# Mutating a minibinder against RNA polymerase subunit sigma-24

The target is RNA polymerase subunit sigma-24 from unclassified Elusimicrobiota.

Target sequence: MNRDSTLINDFLNGNERAFDELVNTYSAKSFRLIYSFVYKHHDAQDLNQELWLLVYRNLKYFKHQAQFYTWLYRIAVNLCNRFLQKNKTRLSPEEFTANTTVFGTNPDEITQNNDTMRKIYSAVACLPEKQRAVFILRNYQNLSYEEISGIINISVGSAKTNHCYAVKTLQNLLPKDVIL

Starting binder: NVEKLFEQALEFFIKIELKYPDSDLAKKMDKRMKILNEAIDKMSDDELEKLFKKYLKLFEKDEKDFEEQLKK

The predicted pose of the binder on its target:
């Protein structure tokens, strides 16, 4: 029995410290995953707290047939998608070209030092939901298509297809001087 | 700073993925990025800084070598 399954069983048998160990193991990873979607530290902190509250309440439904991180990431992706649906208008490719400052920023050192990466994040935010999730999981988190298939519950073939479409859309959204 | 270096590595990889999708270069950089992602939770900031600087140099070399092969 792996460490995660042991901790989960200990928690469900009343050992609250086992849950703290799960949080210590995964909270930084889940924060980085959430930040990949929302690109704002405050929002990522709030969503990560909500994530771990949901995990705490729902761990009794975890079935040890999947890896814990797959189940965790599935919940995190769903939270991020709901947040993005609620809190911003998805831009079309044409609107994005006219509006490269989607995240509207103070001219601080962070924005200045990461201008190209900020443009990439903005373009990724404009992708349709599945394409966005696949691109982030594949290129930001470096997960295999098999892992992505398990997280967002699509076929491996669909994950590859959505990634291909995401790349093509991003090539069209981003000017060649940004890529080159 | 460690965060800036990682963002530079990520930016480089994403640009290669967009410029040369499905290439051997993109596949090599994907494997290198996986190593960097796994190291974040295992290494000190000083160790990460050295690792990220090393990998940024490797990325530049890999791209240069790949582009030279394309000219042939």
């Amino acid at each position: 029995m792996n460490r995660d399954s042991t901790l989960i069983n200990d928690f469900l048998n009343g050992n609250e410290r086992a849950f703290d160990e799960l949080v210590n193991t995964y909270s930084a990873k889940s924060f980085r995953l959430i930040y990949s979607f929302v690109y704002k530290h405050h929002d990522a902190q709030d969503l990560n707290q909500e994530l771990w509250l949901l995990v705490y309440r729902n761990l009794k439904y975890f079935k040890h047939q999947a890896q814990f991180y797959t189940w965790l990431y599935r919940i995190a992706v769903n939270l991020c998608n709901r947040f993005l649906q609620k809190n911003k208008t998805r831009l079309s490719p044409e609107e994005f070209t006219a509006n490269t400052t989607v995240f509207g920023t103070n001219p601080d050192e962070i924005t200045q030092n990461n201008d190209t990466m900020r443009k990439i994040y903005s373009a990724v935010a404009c992708l349709p939901e599945k394409q966005r999730a696949v691109f982030i999981l594949r290129n930001y988190q470096n997960l295999s298509y098999e892992e992505i298939s398990g997280i967002i519950n699509i076929s491996v073939g669909s994950a590859k297809t959505n990634h291909c479409y995401a790349v093509k859309t991003l090539q069209n959204l981003l000017p060649k001087d940004v890529i080159l | 700073n460690v965060e800036k270096l990682f963002e530079q590595a990520l930016e480089f990889f994403i640009k290669i993925e967009l410029k040369y999708p499905d290439s051997d270069l993109a596949k090599k950089m994907d494997k290198r990025m996986k190593i960097l992602n796994e190291a974040i939770d295992k290494m000190s900031d000083d160790e990460l800084e050295k690792l990220f600087k090393k990998y940024l140099k490797l990325f530049e070399k890999d791209e240069k070598d790949f582009e030279e092969q394309l000219k042939k």

Every structure and every change in binding described here comes from prediction, not measurement.

## Step 1: K15Q

K15Q, in the binder's first helix, ranks lower than the starting design, which remains the baseline. The lysine only grazes target T116, V178 and I179, yet with glutamine the binder cannot be placed reliably. Such light contacts do not explain the loss.

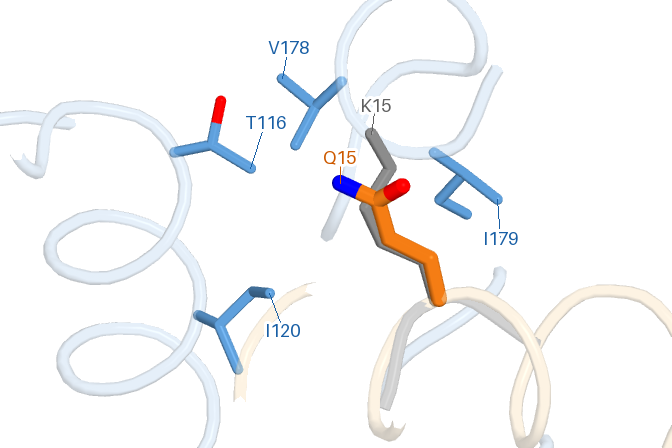
K15Q overlaid on the earlier pose, with the old side chain gray, the new one orange, and target T116, I120, V178 and I179 blue. Dashes in these pictures mark polar contacts in a single prediction; the text follows the consensus of the predictions, so the two can differ.

## Step 2: K34E

K34E, in the second helix, is predicted to impair binding severely and is dropped. The lysine just brushes target N142, and the variant has no dependable pose. The charge reversal may matter more than that contact.

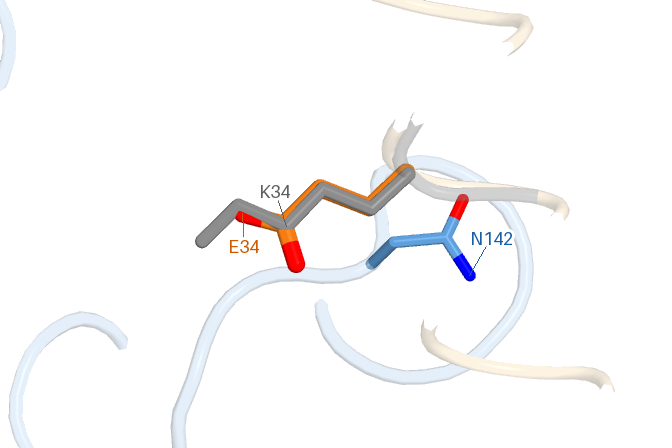
K34E overlaid on the earlier pose, beside target N142.

## Step 3: L10F

L10F gives a far poorer predicted binder, so leucine stays. From the first helix it rests against target M117 and Y140, whereas the phenylalanine variant finds no clear placement. Both side chains are hydrophobic, which suggests that the larger, rigid ring fits badly.

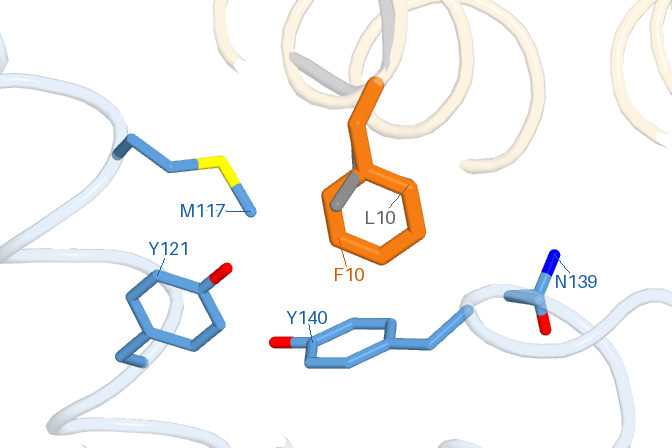
L10F overlaid on the earlier pose, among target M117, Y121, N139 and Y140.

## Step 4: K4Y/N37D

K4Y/N37D ranks far lower and is discarded. Binder K4 hardly reaches target N113, while binder N37 hydrogen-bonds to target N142 and the backbone of Y140. The variant's pose is uncertain. Aspartate lacks the amide's hydrogen-bond donor, a plausible cause, although neither mutation is tested alone.

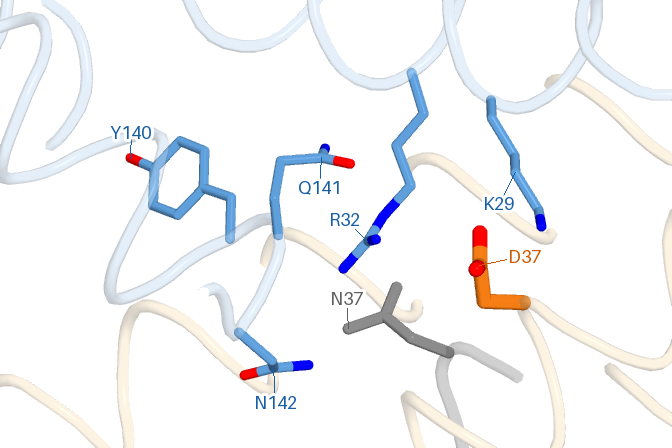
N37D with target K29, R32, Y140, Q141 and N142.

## Step 5: D30N

D30N is predicted to improve binding greatly and becomes the baseline. This second-helix position gives up a salt bridge to target R138 but keeps its hydrogen bond to target N142. Elsewhere, binder E7 gains a hydrogen bond to target Y121. Perhaps the salt bridge does not repay the cost of stripping water from a carboxylate.

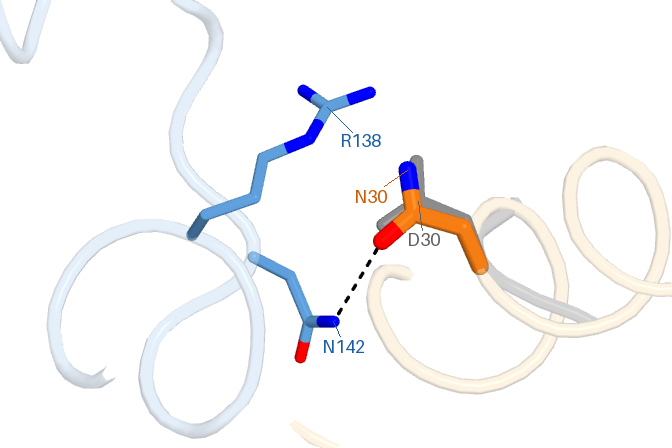
D30N beside target R138 and N142.

## Step 6: I14E

With I14E, the design is far less likely to bind, by the model, and isoleucine is retained. It lies against target I120 and Y140 from the first helix. Glutamate leaves no reliable pose, probably because it forces a charge into a hydrophobic patch.

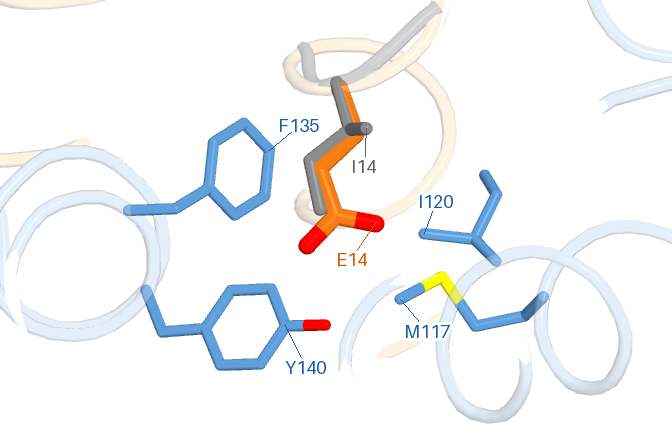
I14E overlaid on the earlier pose, among target M117, I120, F135 and Y140.

## Step 7: E17V/P21I

E17V/P21I underperforms badly in silico and is set aside. Binder position 17 trades target H163 for N139, while position 21, in the loop, still meets target V167. The binder shifts, and its E7 loses the bond to target Y121. Either branched, nonpolar replacement could be responsible.

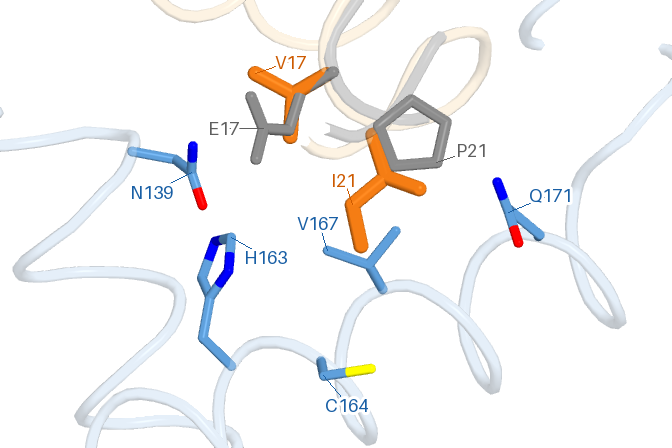
E17V/P21I with target N139, H163, V167 and Q171.

## Step 8: V2A

V2A ranks lower and is not kept. At the start of the binder's first helix, neither side chain makes lasting contact with the target, so the interface offers no explanation.

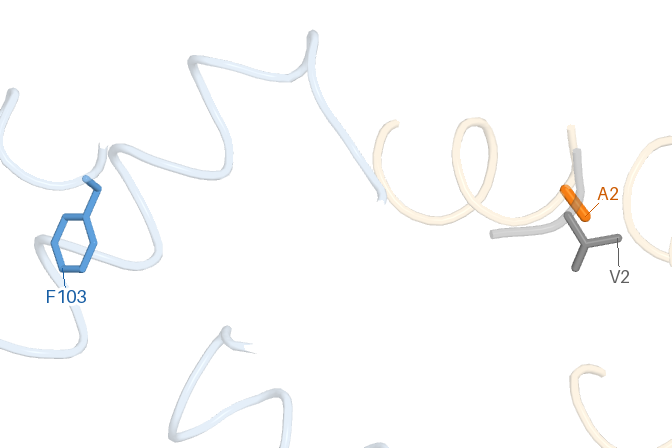
V2A shown with target F103.

## Step 9: P21T

P21T yields a better predicted binder and joins D30N in the baseline. Threonine preserves the loop's packing against target V167 and adds a hydrogen bond to target Q171, which proline's side chain cannot make. That bond seems to outweigh the loss of the one between binder E7 and target Y121.

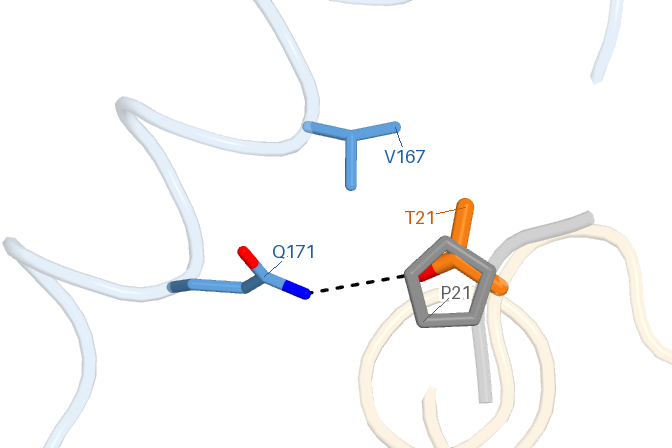
P21T beside target V167 and Q171.

## Step 10: K15M/E17Y

K15M/E17Y is predicted to impair binding, leaving the baseline unchanged. Methionine extends the lysine's contact with target T116 to I120 and I179, and tyrosine settles against target N139 and H163, which glutamate only skims. Other contacts appear too, though binder T21 loses its packing with target V167. The largely richer contacts do not account for the decline.

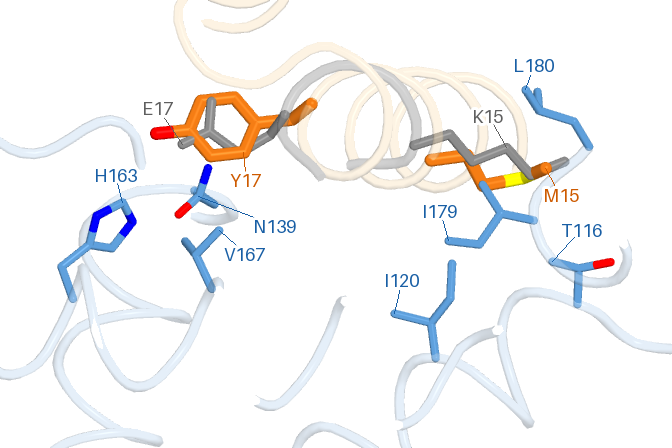
K15M/E17Y with target T116, I120, N139, H163 and I179.

## Step 11: K19D/N30D

K19D/N30D ranks far below the baseline and is rejected. Binder K19 lightly touches target I179 and L180, and binder N30 bonds to target N142; with two aspartates, no trustworthy pose emerges. Reversing step 5 probably contributes, but the share of K19D is unknown.

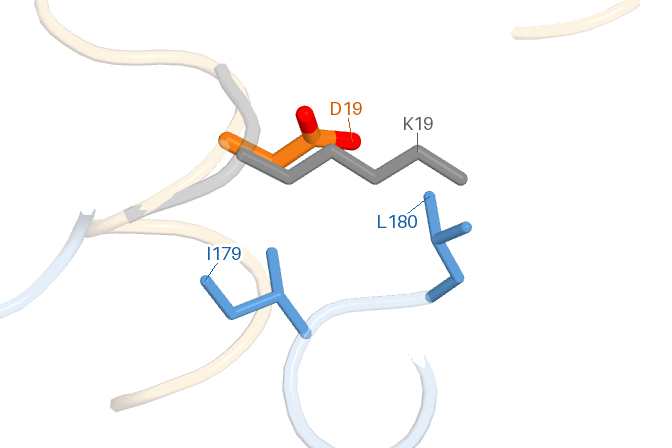
K19D overlaid on the earlier pose, near target I179 and L180.

## Step 12: K15Q

K15Q, now on the current baseline, again underperforms in silico and is dropped. Packing against target T116 gives way to a hydrogen bond with the backbone of target V178, and binder L18 picks up target I179. Since these gains do not compensate, the lysine's positive charge may be what counts.

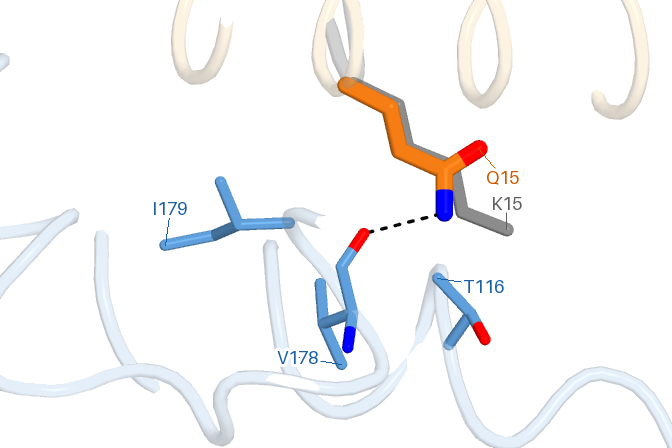
K15Q with target T116, V178 and I179.

## Step 13: F13I/D41E

F13I/D41E makes a much poorer predicted binder and is not carried forward. Isoleucine loses the ring's contact with target N139. In the second helix, glutamate keeps the aspartate's packing against target K29 and salt bridge to target R32. Despite new packing elsewhere, binder N37 loses its bond to the backbone of target Y140. The contacts cast more suspicion on F13I, without isolating it.

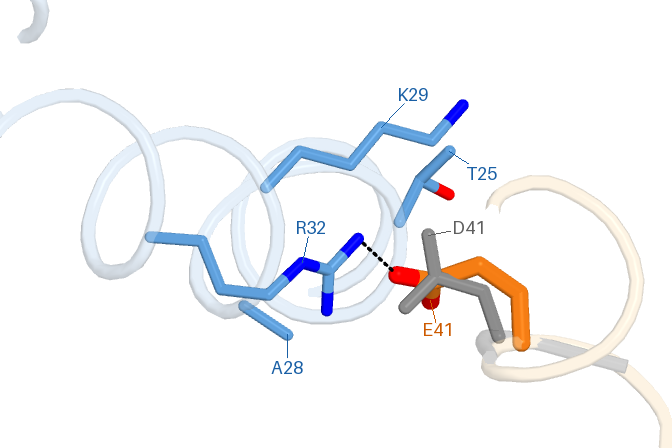
D41E with target T25, A28, K29 and R32.

## Step 14: K15E/D41Q

K15E/D41Q is much less likely to bind, by the model, so the baseline stands. The pair reverses the charge next to target T116 and removes the charge that pairs with target R32, and the binder's placement becomes uncertain. Either change could be costly.

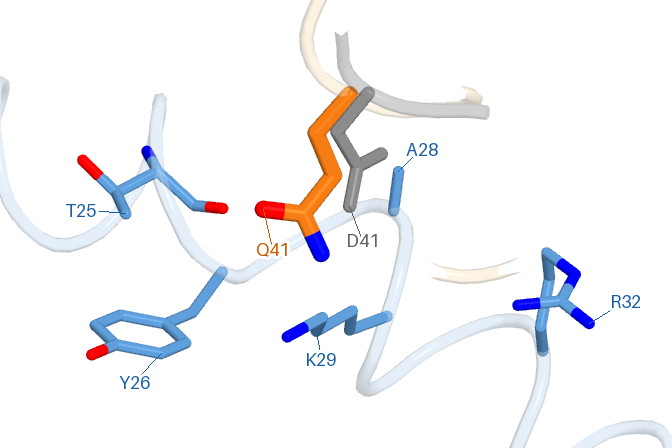
D41Q with target T25, Y26, A28, K29 and R32.

## Step 15: L18M/M33E

L18M/M33E is predicted to impair binding sharply and is discarded. Binder L18 nestles against target V167 and L170, with a backbone hydrogen bond to target Q171, while binder M33 scarcely meets target N142. The variant has no settled pose. Losing leucine's shape or adding a charge at the interface rim might explain this.

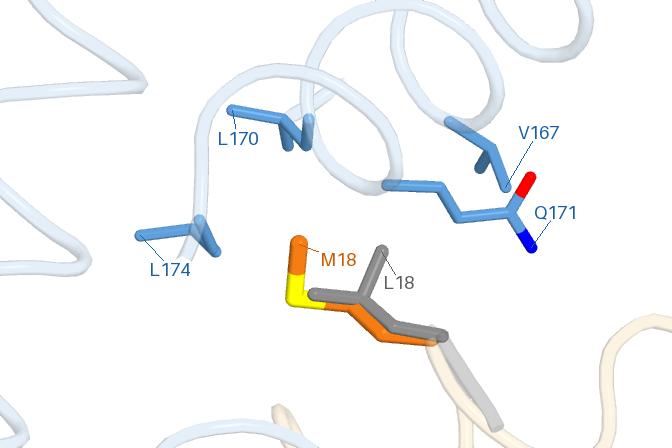
L18M overlaid on the earlier pose, among target V167, L170, Q171 and L174.

## Step 16: F13L/E17L

F13L/E17L ranks far lower and is not adopted. Binder L17 packs against target F135, H163 and V167, and its neighbors gain contacts. However, binder L13 retains only a trace of the contact with target N139, and binder N30 loses its bond to target N142. Both pairs that remove binder F13 fare badly, hinting that the ring matters.

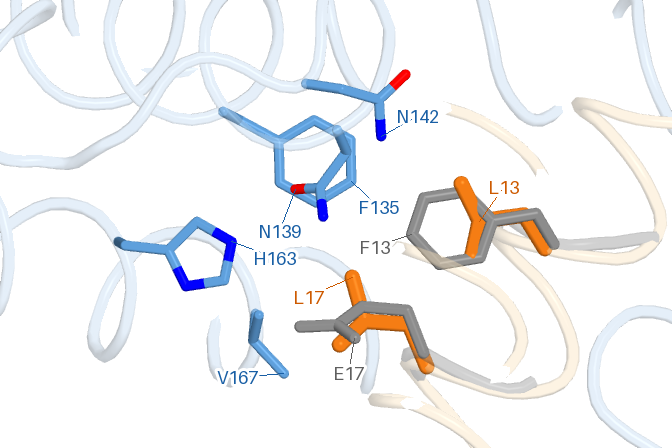
F13L/E17L with target F135, N139, N142, H163 and V167.

## Step 17: N30Y/I40L

N30Y/I40L outperforms the baseline in silico, and both mutations are kept. Tyrosine lies against target R138 and N142, hydrogen-bonding to R138 and to the target backbone at N142 and L143. Leucine, like isoleucine, leans on target R32. Binder I14 and L18 also gain packing with target F135 and Q171, respectively. The tyrosine's ring and hydroxyl are the likelier source of the gain, though the pair is never separated.

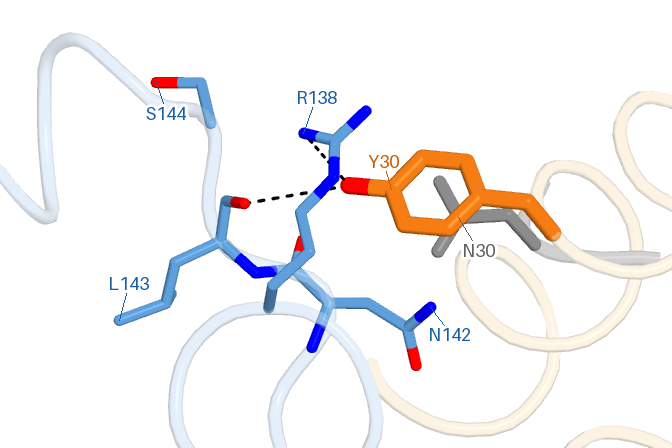
N30Y with target R138, N142, L143 and S144.

## The resulting design

The best design carries P21T/N30Y/I40L. It ranks far higher than the start, and its interface is predicted with confidence.

Final binder: NVEKLFEQALEFFIKIELKYTDSDLAKKMYKRMKILNEALDKMSDDELEKLFKKYLKLFEKDEKDFEEQLKK

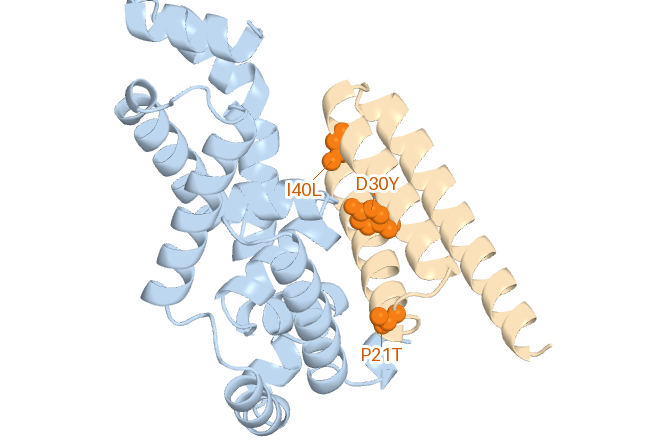
The final complex, with the target pale blue, the binder pale orange and the side chains that differ from the start as orange spheres.

## What this target wants from a binder

The predictions favor a hydrophobic face on the binder's first helix: L10 against target M117 and Y140, I14 against target I120, F135 and Y140, and L18 against target V167, L170 and I179. They also favor lysine at binder position 15 and, on the evidence of paired mutations only, F13 and E17.

Beyond that helix, they favor neutral hydrogen-bonding side chains: threonine at binder position 21 for target Q171, and tyrosine or asparagine over aspartate at 30, near target R138 and N142. Binder N37, bonded to target Y140 and N142, and binder D41, paired with target R32, appear worth preserving.

The predictions argue against phenylalanine at binder position 10, an acid at 14 or 34, and trading the charges at 15 and 17 for extra nonpolar contact.